The binder, a nanobody, covered one face of an acidic helix and the adjoining loop and strand of a bacterial polymerase nucleotidyl transferase domain-containing protein. The structures and binding outcomes described here were all computed, with no affinity measurements behind them.

Target: MDKGLRGEPVIKEFKRRIEHRFPGELVRLLMFGSHARGEATADSDIDLLAVIRSEDWRRGDDIRDIGYELEIEHGLVLSTQVMSQQQYNGRKASGSTFLANVEREGIAV

Starting binder: EVQLLESGGGLVQAGDSLRLSCAASGRTFSLKPMGWFRQAPGKEREFVAAIFLKTGNTYYADSVKGRFTISRDNAKNTVYLQMNSLKPEDTAIYYCAAGEMSPERPKTVEDRFDYWGQGTQVTVSS

Folding the sequences together gives this model.
Amino acid sequence: MDKGLRGEPVIKEFKRRIEHRFPGELVRLLMFGSHARGEATADSDIDLLAVIRSEDWRRGDDIRDIGYELEIEHGLVLSTQVMSQQQYNGRKASGSTFLANVEREGIAV
Amino acid sequence: EVQLLESGGGLVQAGDSLRLSCAASGRTFSLKPMGWFRQAPGKEREFVAAIFLKTGNTYYADSVKGRFTISRDNAKNTVYLQMNSLKPEDTAIYYCAAGEMSPERPKTVEDRFDYWGQGTQVTVSS
Repeated sequence: MDKGLRGEPVIKEFKRRIEHRFPGELVRLLMFGSHARGEATADSDIDLLAVIRSEDWRRGDDIRDIGYELEIEHGLVLSTQVMSQQQYNGRKASGSTFLANVEREGIAV
Repeated sequence: EVQLLESGGGLVQAGDSLRLSCAASGRTFSLKPMGWFRQAPGKEREFVAAIFLKTGNTYYADSVKGRFTISRDNAKNTVYLQMNSLKPEDTAIYYCAAGEMSPERPKTVEDRFDYWGQGTQVTVSS
């Protein structure tokens, strides 16, 4: 595995696979955590938040599974959280500390 | 709980084929990948192959690509590893593994596999 190309190509492929399987489903894809802060080491996982339109938990599960397949394929950790747009907006309005941190340091990808 | 039971290991000669089976039982509806890892004496356990049960997509370690095939029984919850053109370096204990995609933050991809069988020995003589 070539660690020098790990994050960017895998994230692009993740996004491509989501858009291919579920056209129009992905609202936002955000990278957060150590990679977004510029503090990543060679062993840091990639933290992603996918915001999707569907409220169906099975669609969220399908999207996490795409990430899981990429982890196995590339031998890396891709920690993916999924929320619907409605959940995202509601939790943000409720003062979620997690989303406040993602908004502050996250990078749209 | 999920239990995994491997079978089909044995002693074979270089160039031979062997087929491993792994039967999953228990609460299997939540399983997402099933696959195989192997551990040779004195080495760390390494990924061999996986199949994602919902999509049927398969993935292989480079060392086995083109020689090994992972597949699933249509009756479900059983996966197979067809091992062709076996080499002495394929000698190892082969472990079946399965995962539920735990929310816990793993350090390695191996940590995504929650359940493990006891292992079956494959020995390839020259």

Residues were numbered sequentially along each chain, without an antibody numbering scheme. Every substitution was made in the binder, on the best design so far (the incumbent).

## Trial 1

With Y59->G/F113->M, the predicted hold on the target loosened greatly. No reliable pose emerged. Y59 in CDR2 had hydrogen-bonded to target E69 and lain against E73, while F113 in CDR3 had touched target I72. Losing either ring could have been responsible.

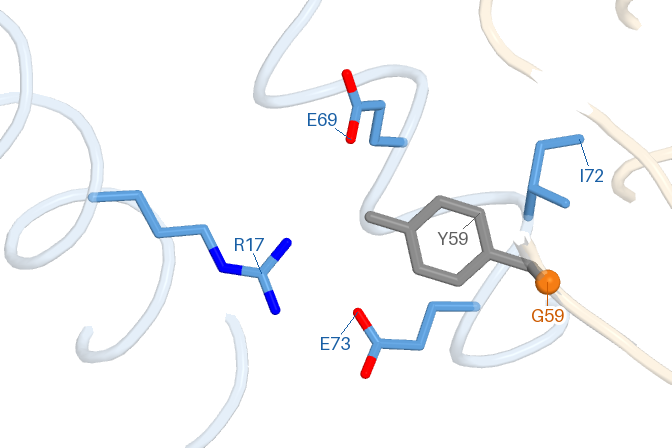
Y59->G on the earlier pose near target E69, I72 and E73, with the old side chain gray, the new orange and target residues blue. In every panel, a dashed line is a polar contact in that particular model; the text goes by what most predictions agree on, which may be fewer bonds.

## Trial 2

P33->Q/F52->L versus the incumbent gave the incumbent a large predicted advantage. The variant could not be placed with confidence. P33 in CDR1 had met target Y68, and F52 in CDR2 had spanned Y68, E69 and I72, a largely nonpolar patch that polar glutamine and smaller leucine may have covered poorly.

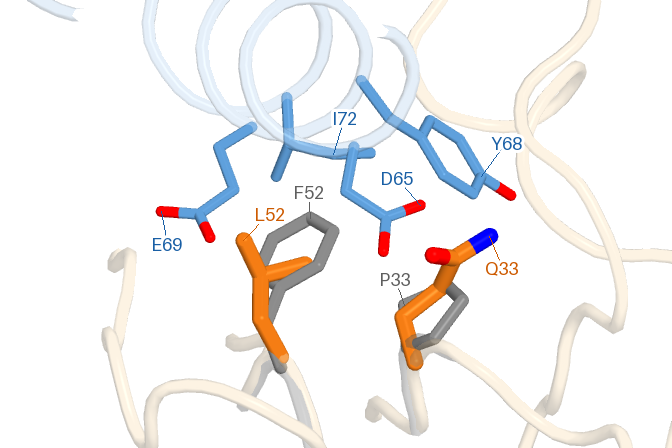
P33->Q/F52->L on the earlier pose, with target Y68, E69 and I72.

## Trial 3

F52->A/V109->P was predicted to be highly detrimental to binding. The pose was unresolved. Alanine removed the ring at 52, and proline may have distorted CDR3 where V109 had met target E71, I72, G75 and L76.

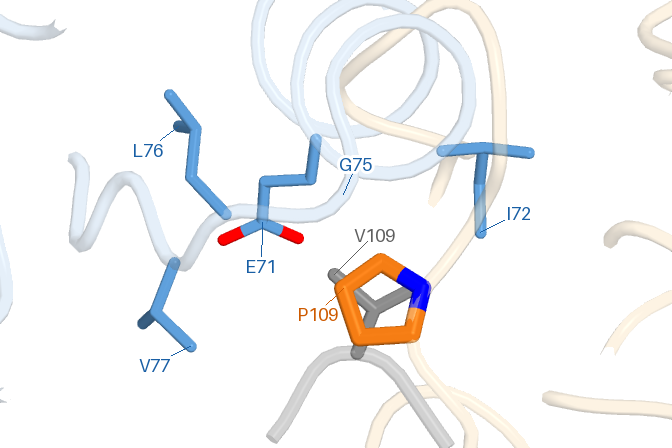
V109->P on the earlier pose, with target I72, G75 and L76.

## Trial 4

With F52->L/M101->F in place, predicted binding was far weaker than the incumbent's. No dependable pose formed. M101 in CDR3 had rested against target R64 and Y68, but the recurring loss of binder F52 was the likelier cause.

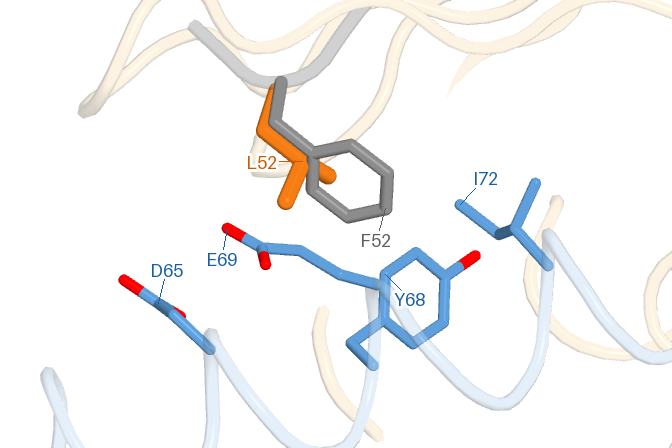
F52->L with target Y68, E69 and I72.

## Trial 5

For P33->I/Y59->F, the computed call was no appreciable difference, and the incumbent stayed. I33 touched target I72 in place of Y68. F59 lost the hydrogen bond to target E69 but lay along E69, I72 and E73, suggesting that the ring mattered more than its hydroxyl here.

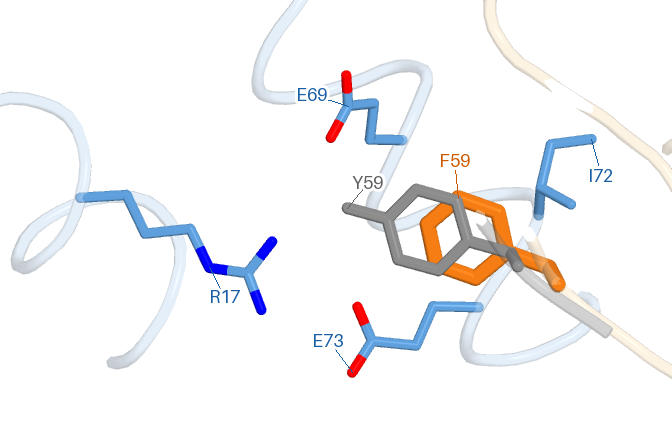
Y59->F with target E69, I72 and E73.

## Trial 6

Under F52->Q/R112->G, the target was expected to be held far more weakly. Placement was uncertain. Besides losing F52, the binder gave up a CDR3 arginine that had lain against target Y68 and formed a salt bridge with E71.

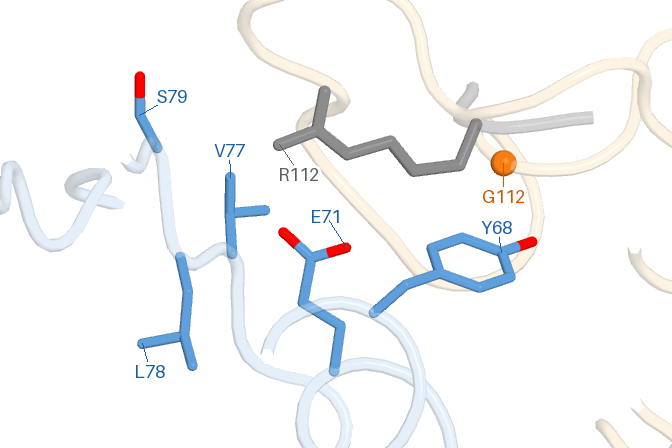
R112->G on the binder, with target Y68 and E71.

## Trial 7

With P103->N/P106->A, the predicted hold tightened, and the variant became the incumbent. Position 103 in CDR3 made no stable contact before or after, and A106 only grazed target V77, against which proline had rested. Binder Y59 gained contact with target I72, while binder R105 lost its salt bridges to D45 and D47. The contacts did not clearly explain the gain, although removing two prolines may have let the loop settle differently.

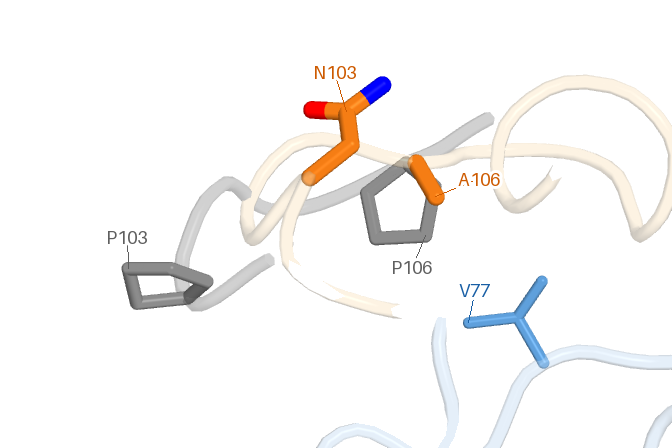
P103->N/P106->A with target V77.

## Trial 8

P33->V/M101->F versus the incumbent gave the variant the predicted advantage, and both substitutions were carried forward. V33 made no lasting contact, whereas P33 had by then touched target I72. M101 had contacted only target Y68, including through a backbone hydrogen bond, while F101 covered both Y68 and I72. A ring over this hydrophobic pair plausibly outweighed the lost contacts of binder K32 with D61 and binder V109 with E71 and I72, though neither substitution was tested alone.

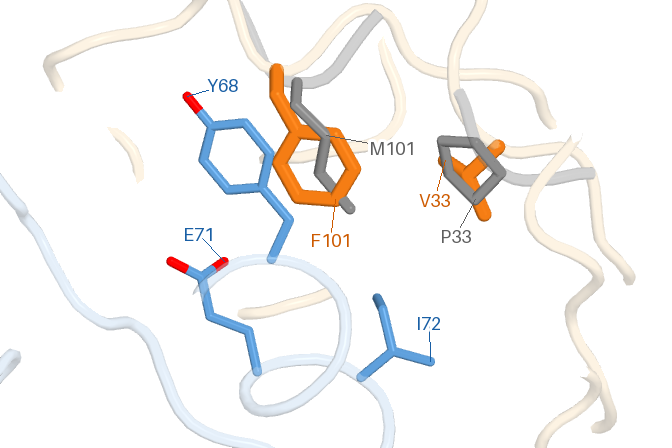
P33->V/M101->F with target Y68, E71 and I72.

## Trial 9

A106->F/R112->N was predicted to harm binding severely. No credible pose was found. Phenylalanine added bulk where alanine had skimmed target D45 and V77. Short, neutral asparagine was unlikely to replace the salt bridge from R112 to target E71 or its hydrogen bond to the L78 backbone.

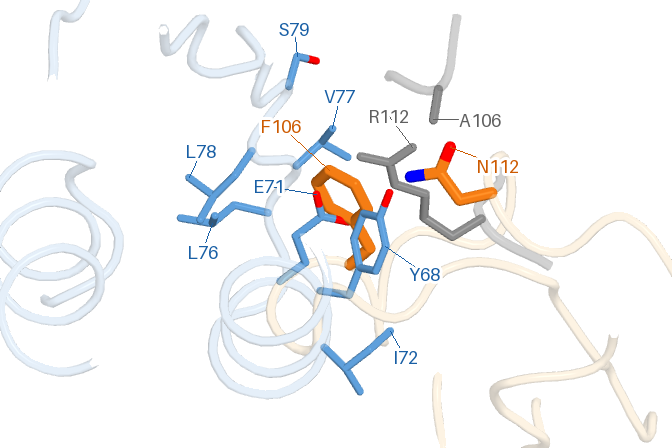
A106->F/R112->N on the earlier pose, with target E71, V77 and L78.

## Trial 10

With N57->Y/F101->Y in place, modelled binding was much weaker than the incumbent's. Y57 in CDR2 hydrogen-bonded to target E73 instead of E69, and binder T55 and Y59 also lost their bonds to E69. Y101 kept target Y68 but lost I72. Both the polar network and the hydrophobic cover thus appeared to suffer.

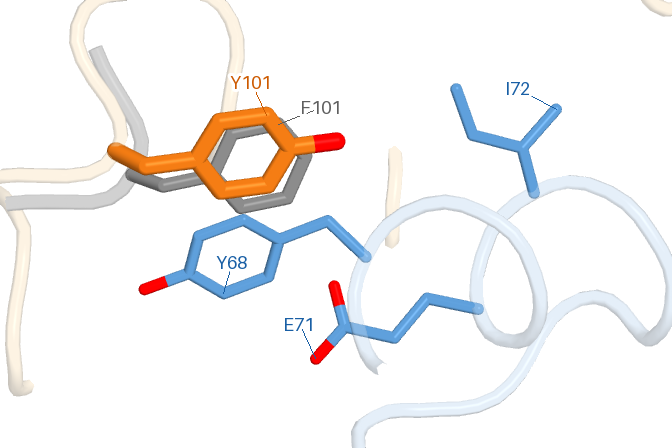
F101->Y with target Y68, E71 and I72.

## Trial 11

For F101->G/R112->L, the predicted call was worse. Both new residues made backbone hydrogen bonds to target Y68, and binder V33 came against Y68 and I72. This apparently fell short of replacing the ring at 101 and the arginine's bonds to target E71 and L78.

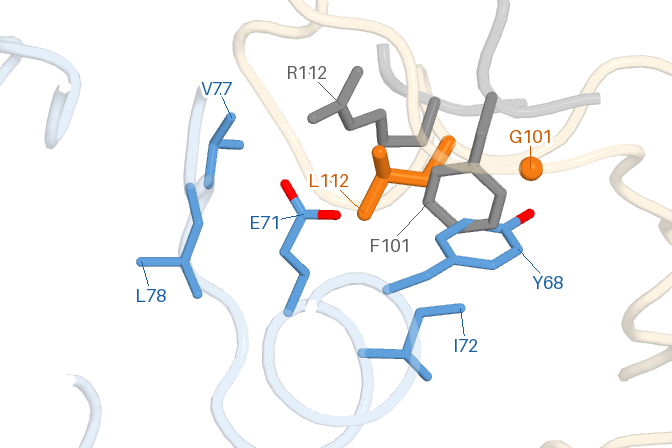
F101->G/R112->L with target Y68, E71, I72 and L78.

## Trial 12

Under T55->Y/R112->N, the target was expected to be held much less tightly. The pose shifted. Y55 in CDR2 traded a hydrogen bond to target E69 for contact with R21, and N112 touched target I72 instead of bonding to E71 and L78. Losing two polar anchors may have let the binder slide.

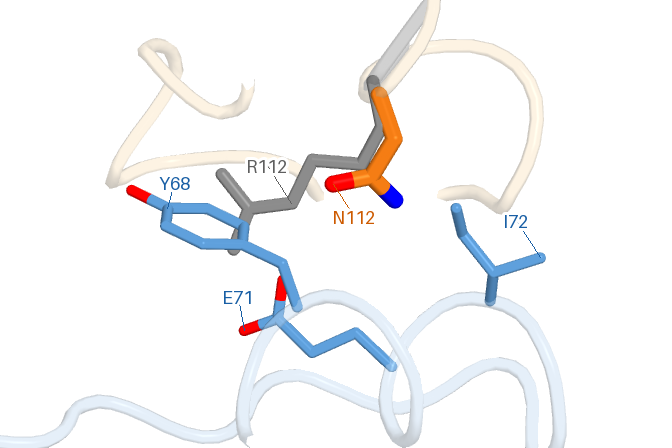
R112->N with target Y68, E71 and I72, the old binder laid onto the new pose.

## Trial 13

With K54->H/K107->F, the predicted hold loosened sharply. Histidine, shorter and mostly uncharged, lost the CDR2 salt bridge to target D62, while position 107 in CDR3 remained marginal near V77. Binder F52 also left target Y68, and T55 lost its bond to E69, suggesting that K54 had helped seat CDR2.

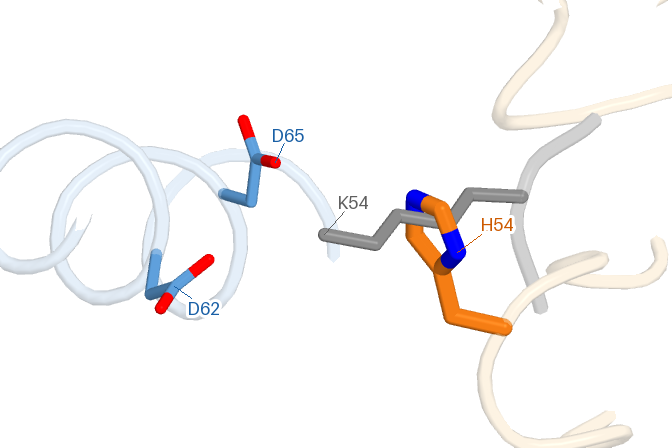
K54->H with target D62 and D65.

## Trial 14

F52->L/F113->L versus the incumbent strongly favored the incumbent in prediction. L52 kept target I72 but lost Y68 and E69, and L113 no longer reached I72. The leucines remained hydrophobic but seemingly lacked the breadth of the rings.

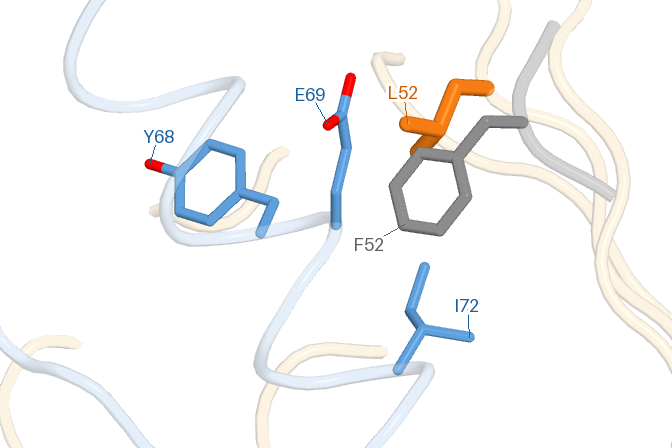
F52->L with target Y68, E69 and I72.

## Trial 15

F101->I/V109->Y was predicted to be very damaging to binding. The model gave no trustworthy pose. Isoleucine removed the ring over target Y68 and I72, and tyrosine may have been too large for the spot valine had occupied beside target G75 and L76.

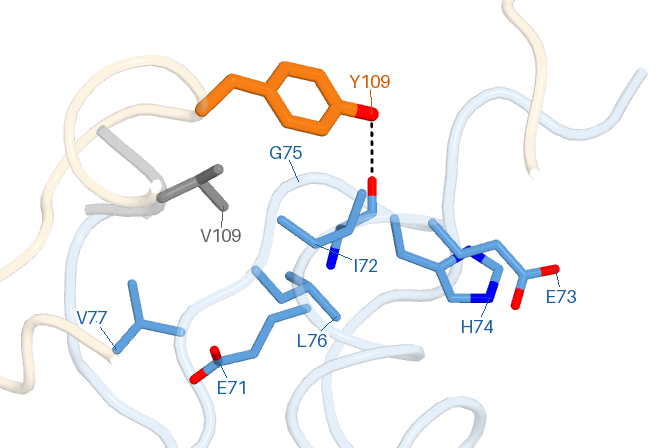
V109->Y with target I72, G75 and L76.

## Trial 16

With Y59->F/F101->W in place, predicted binding was weaker than the incumbent's. W101 retained target Y68 and I72 and added a hydrogen bond to E71, while F59 lost its bond to E69. Because F59 had been tolerated in trial 5, the bulkier tryptophan was suspect, though its contacts showed no defect.

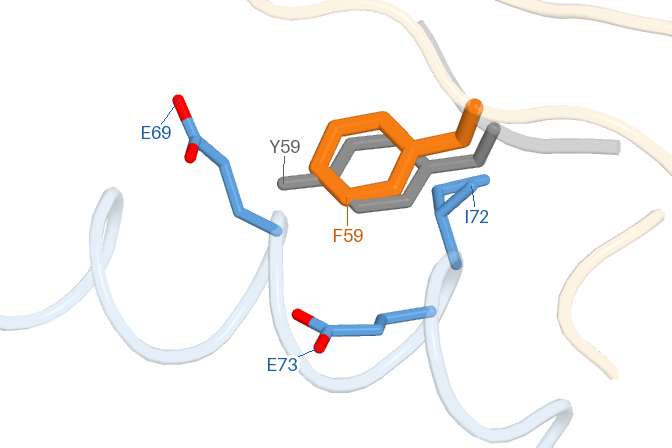
Y59->F with target E69, I72 and E73.

## Trial 17

For Y59->W/T108->V, the computed call was worse. W59 covered the same target residues as tyrosine without hydrogen-bonding to E69, and position 108 in CDR3 still only brushed V77. Binder F52 and framework F47 both lost target I72, possibly displaced by the larger ring.

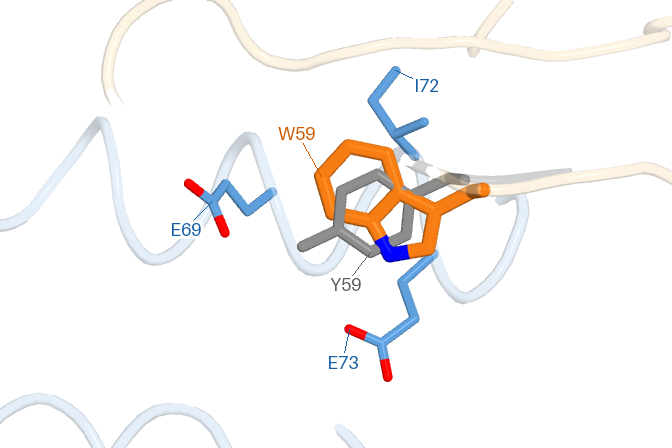
Y59->W with target E69, I72 and E73.

## Trial 18

Under K32->L/F101->M, the target was expected to be held far more loosely. Leucine in CDR1 gave up the salt bridge to target D65 and contact with Y68, and M101 reached Y68 but not I72. A new bridge from binder K54 to D65 apparently did not compensate.

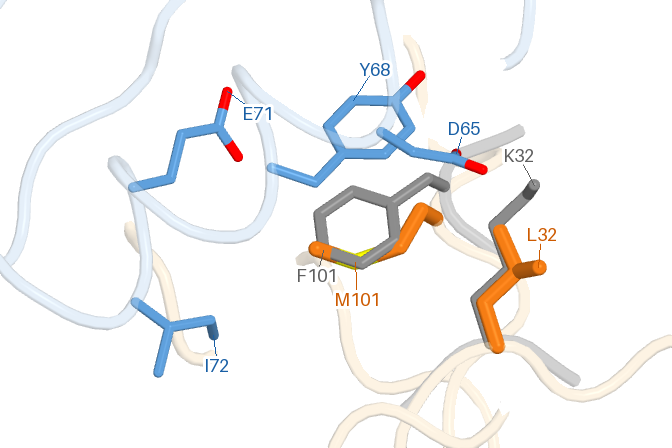
K32->L/F101->M with target D65, Y68 and I72.

## Trial 19

With F101->M/A106->G, the predicted hold loosened markedly. M101 made no persistent contact, and binder V109 exchanged target L76 for I72. G106 was as peripheral as alanine, so the lost ring was the likelier cause, although glycine may also have made CDR3 too flexible.

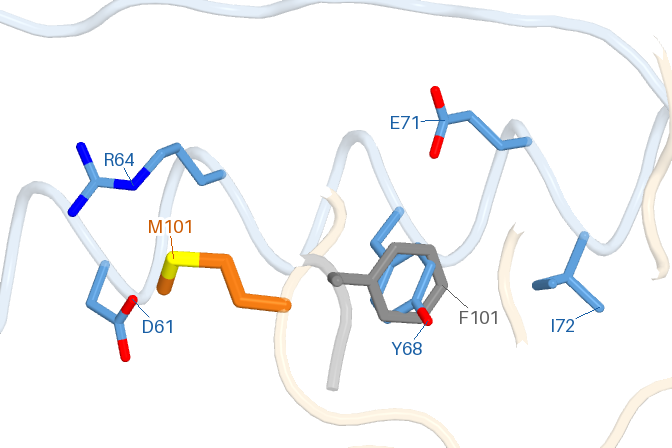
F101->M with target Y68, E71 and I72.

## The resulting design and the target's preferences

The best design came from trial 8 and carried P33->V/M101->F/P103->N/P106->A. It was predicted to bind far better than the starting binder, with moderate confidence in the modelled interface.

Final binder: EVQLLESGGGLVQAGDSLRLSCAASGRTFSLKVMGWFRQAPGKEREFVAAIFLKTGNTYYADSVKGRFTISRDNAKNTVYLQMNSLKPEDTAIYYCAAGEFSNERAKTVEDRFDYWGQGTQVTVSS

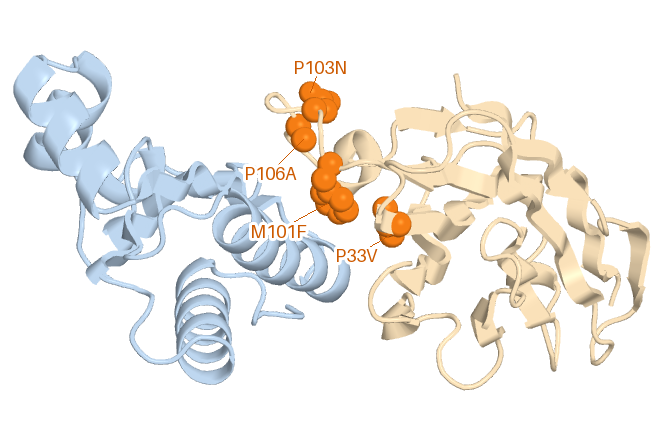
The whole final complex, with the target pale blue, the binder pale orange and side chains that differ from the start as orange spheres.

Because substitutions came in pairs, preferences at single positions remained inferences. The predictions favored aromatic cover of target Y68 and I72, with binder F52 and F101 spanning both and F47, Y59 and F113 adding to I72. Around this core they favored positive charges facing the target's acids: binder K32 at D65, K54 at D62, and R112 at E71, where it also reached the L78 backbone. Target E69 was best served by hydrogen bonds from binder T55, N57 and Y59, and target G75 and L76 by the compact V109. The prolines at binder 103 and 106 were dispensable, as were the salt bridges from R105.

The predictions argued against variants that removed the ring at binder 52, stripped the charge from 32, 54 or 112, or put tyrosine at 55, 57 or 109. Aromatic character alone did not suffice: variants with tryptophan at 59, or tyrosine or tryptophan at 101, also fell behind in predicted binding.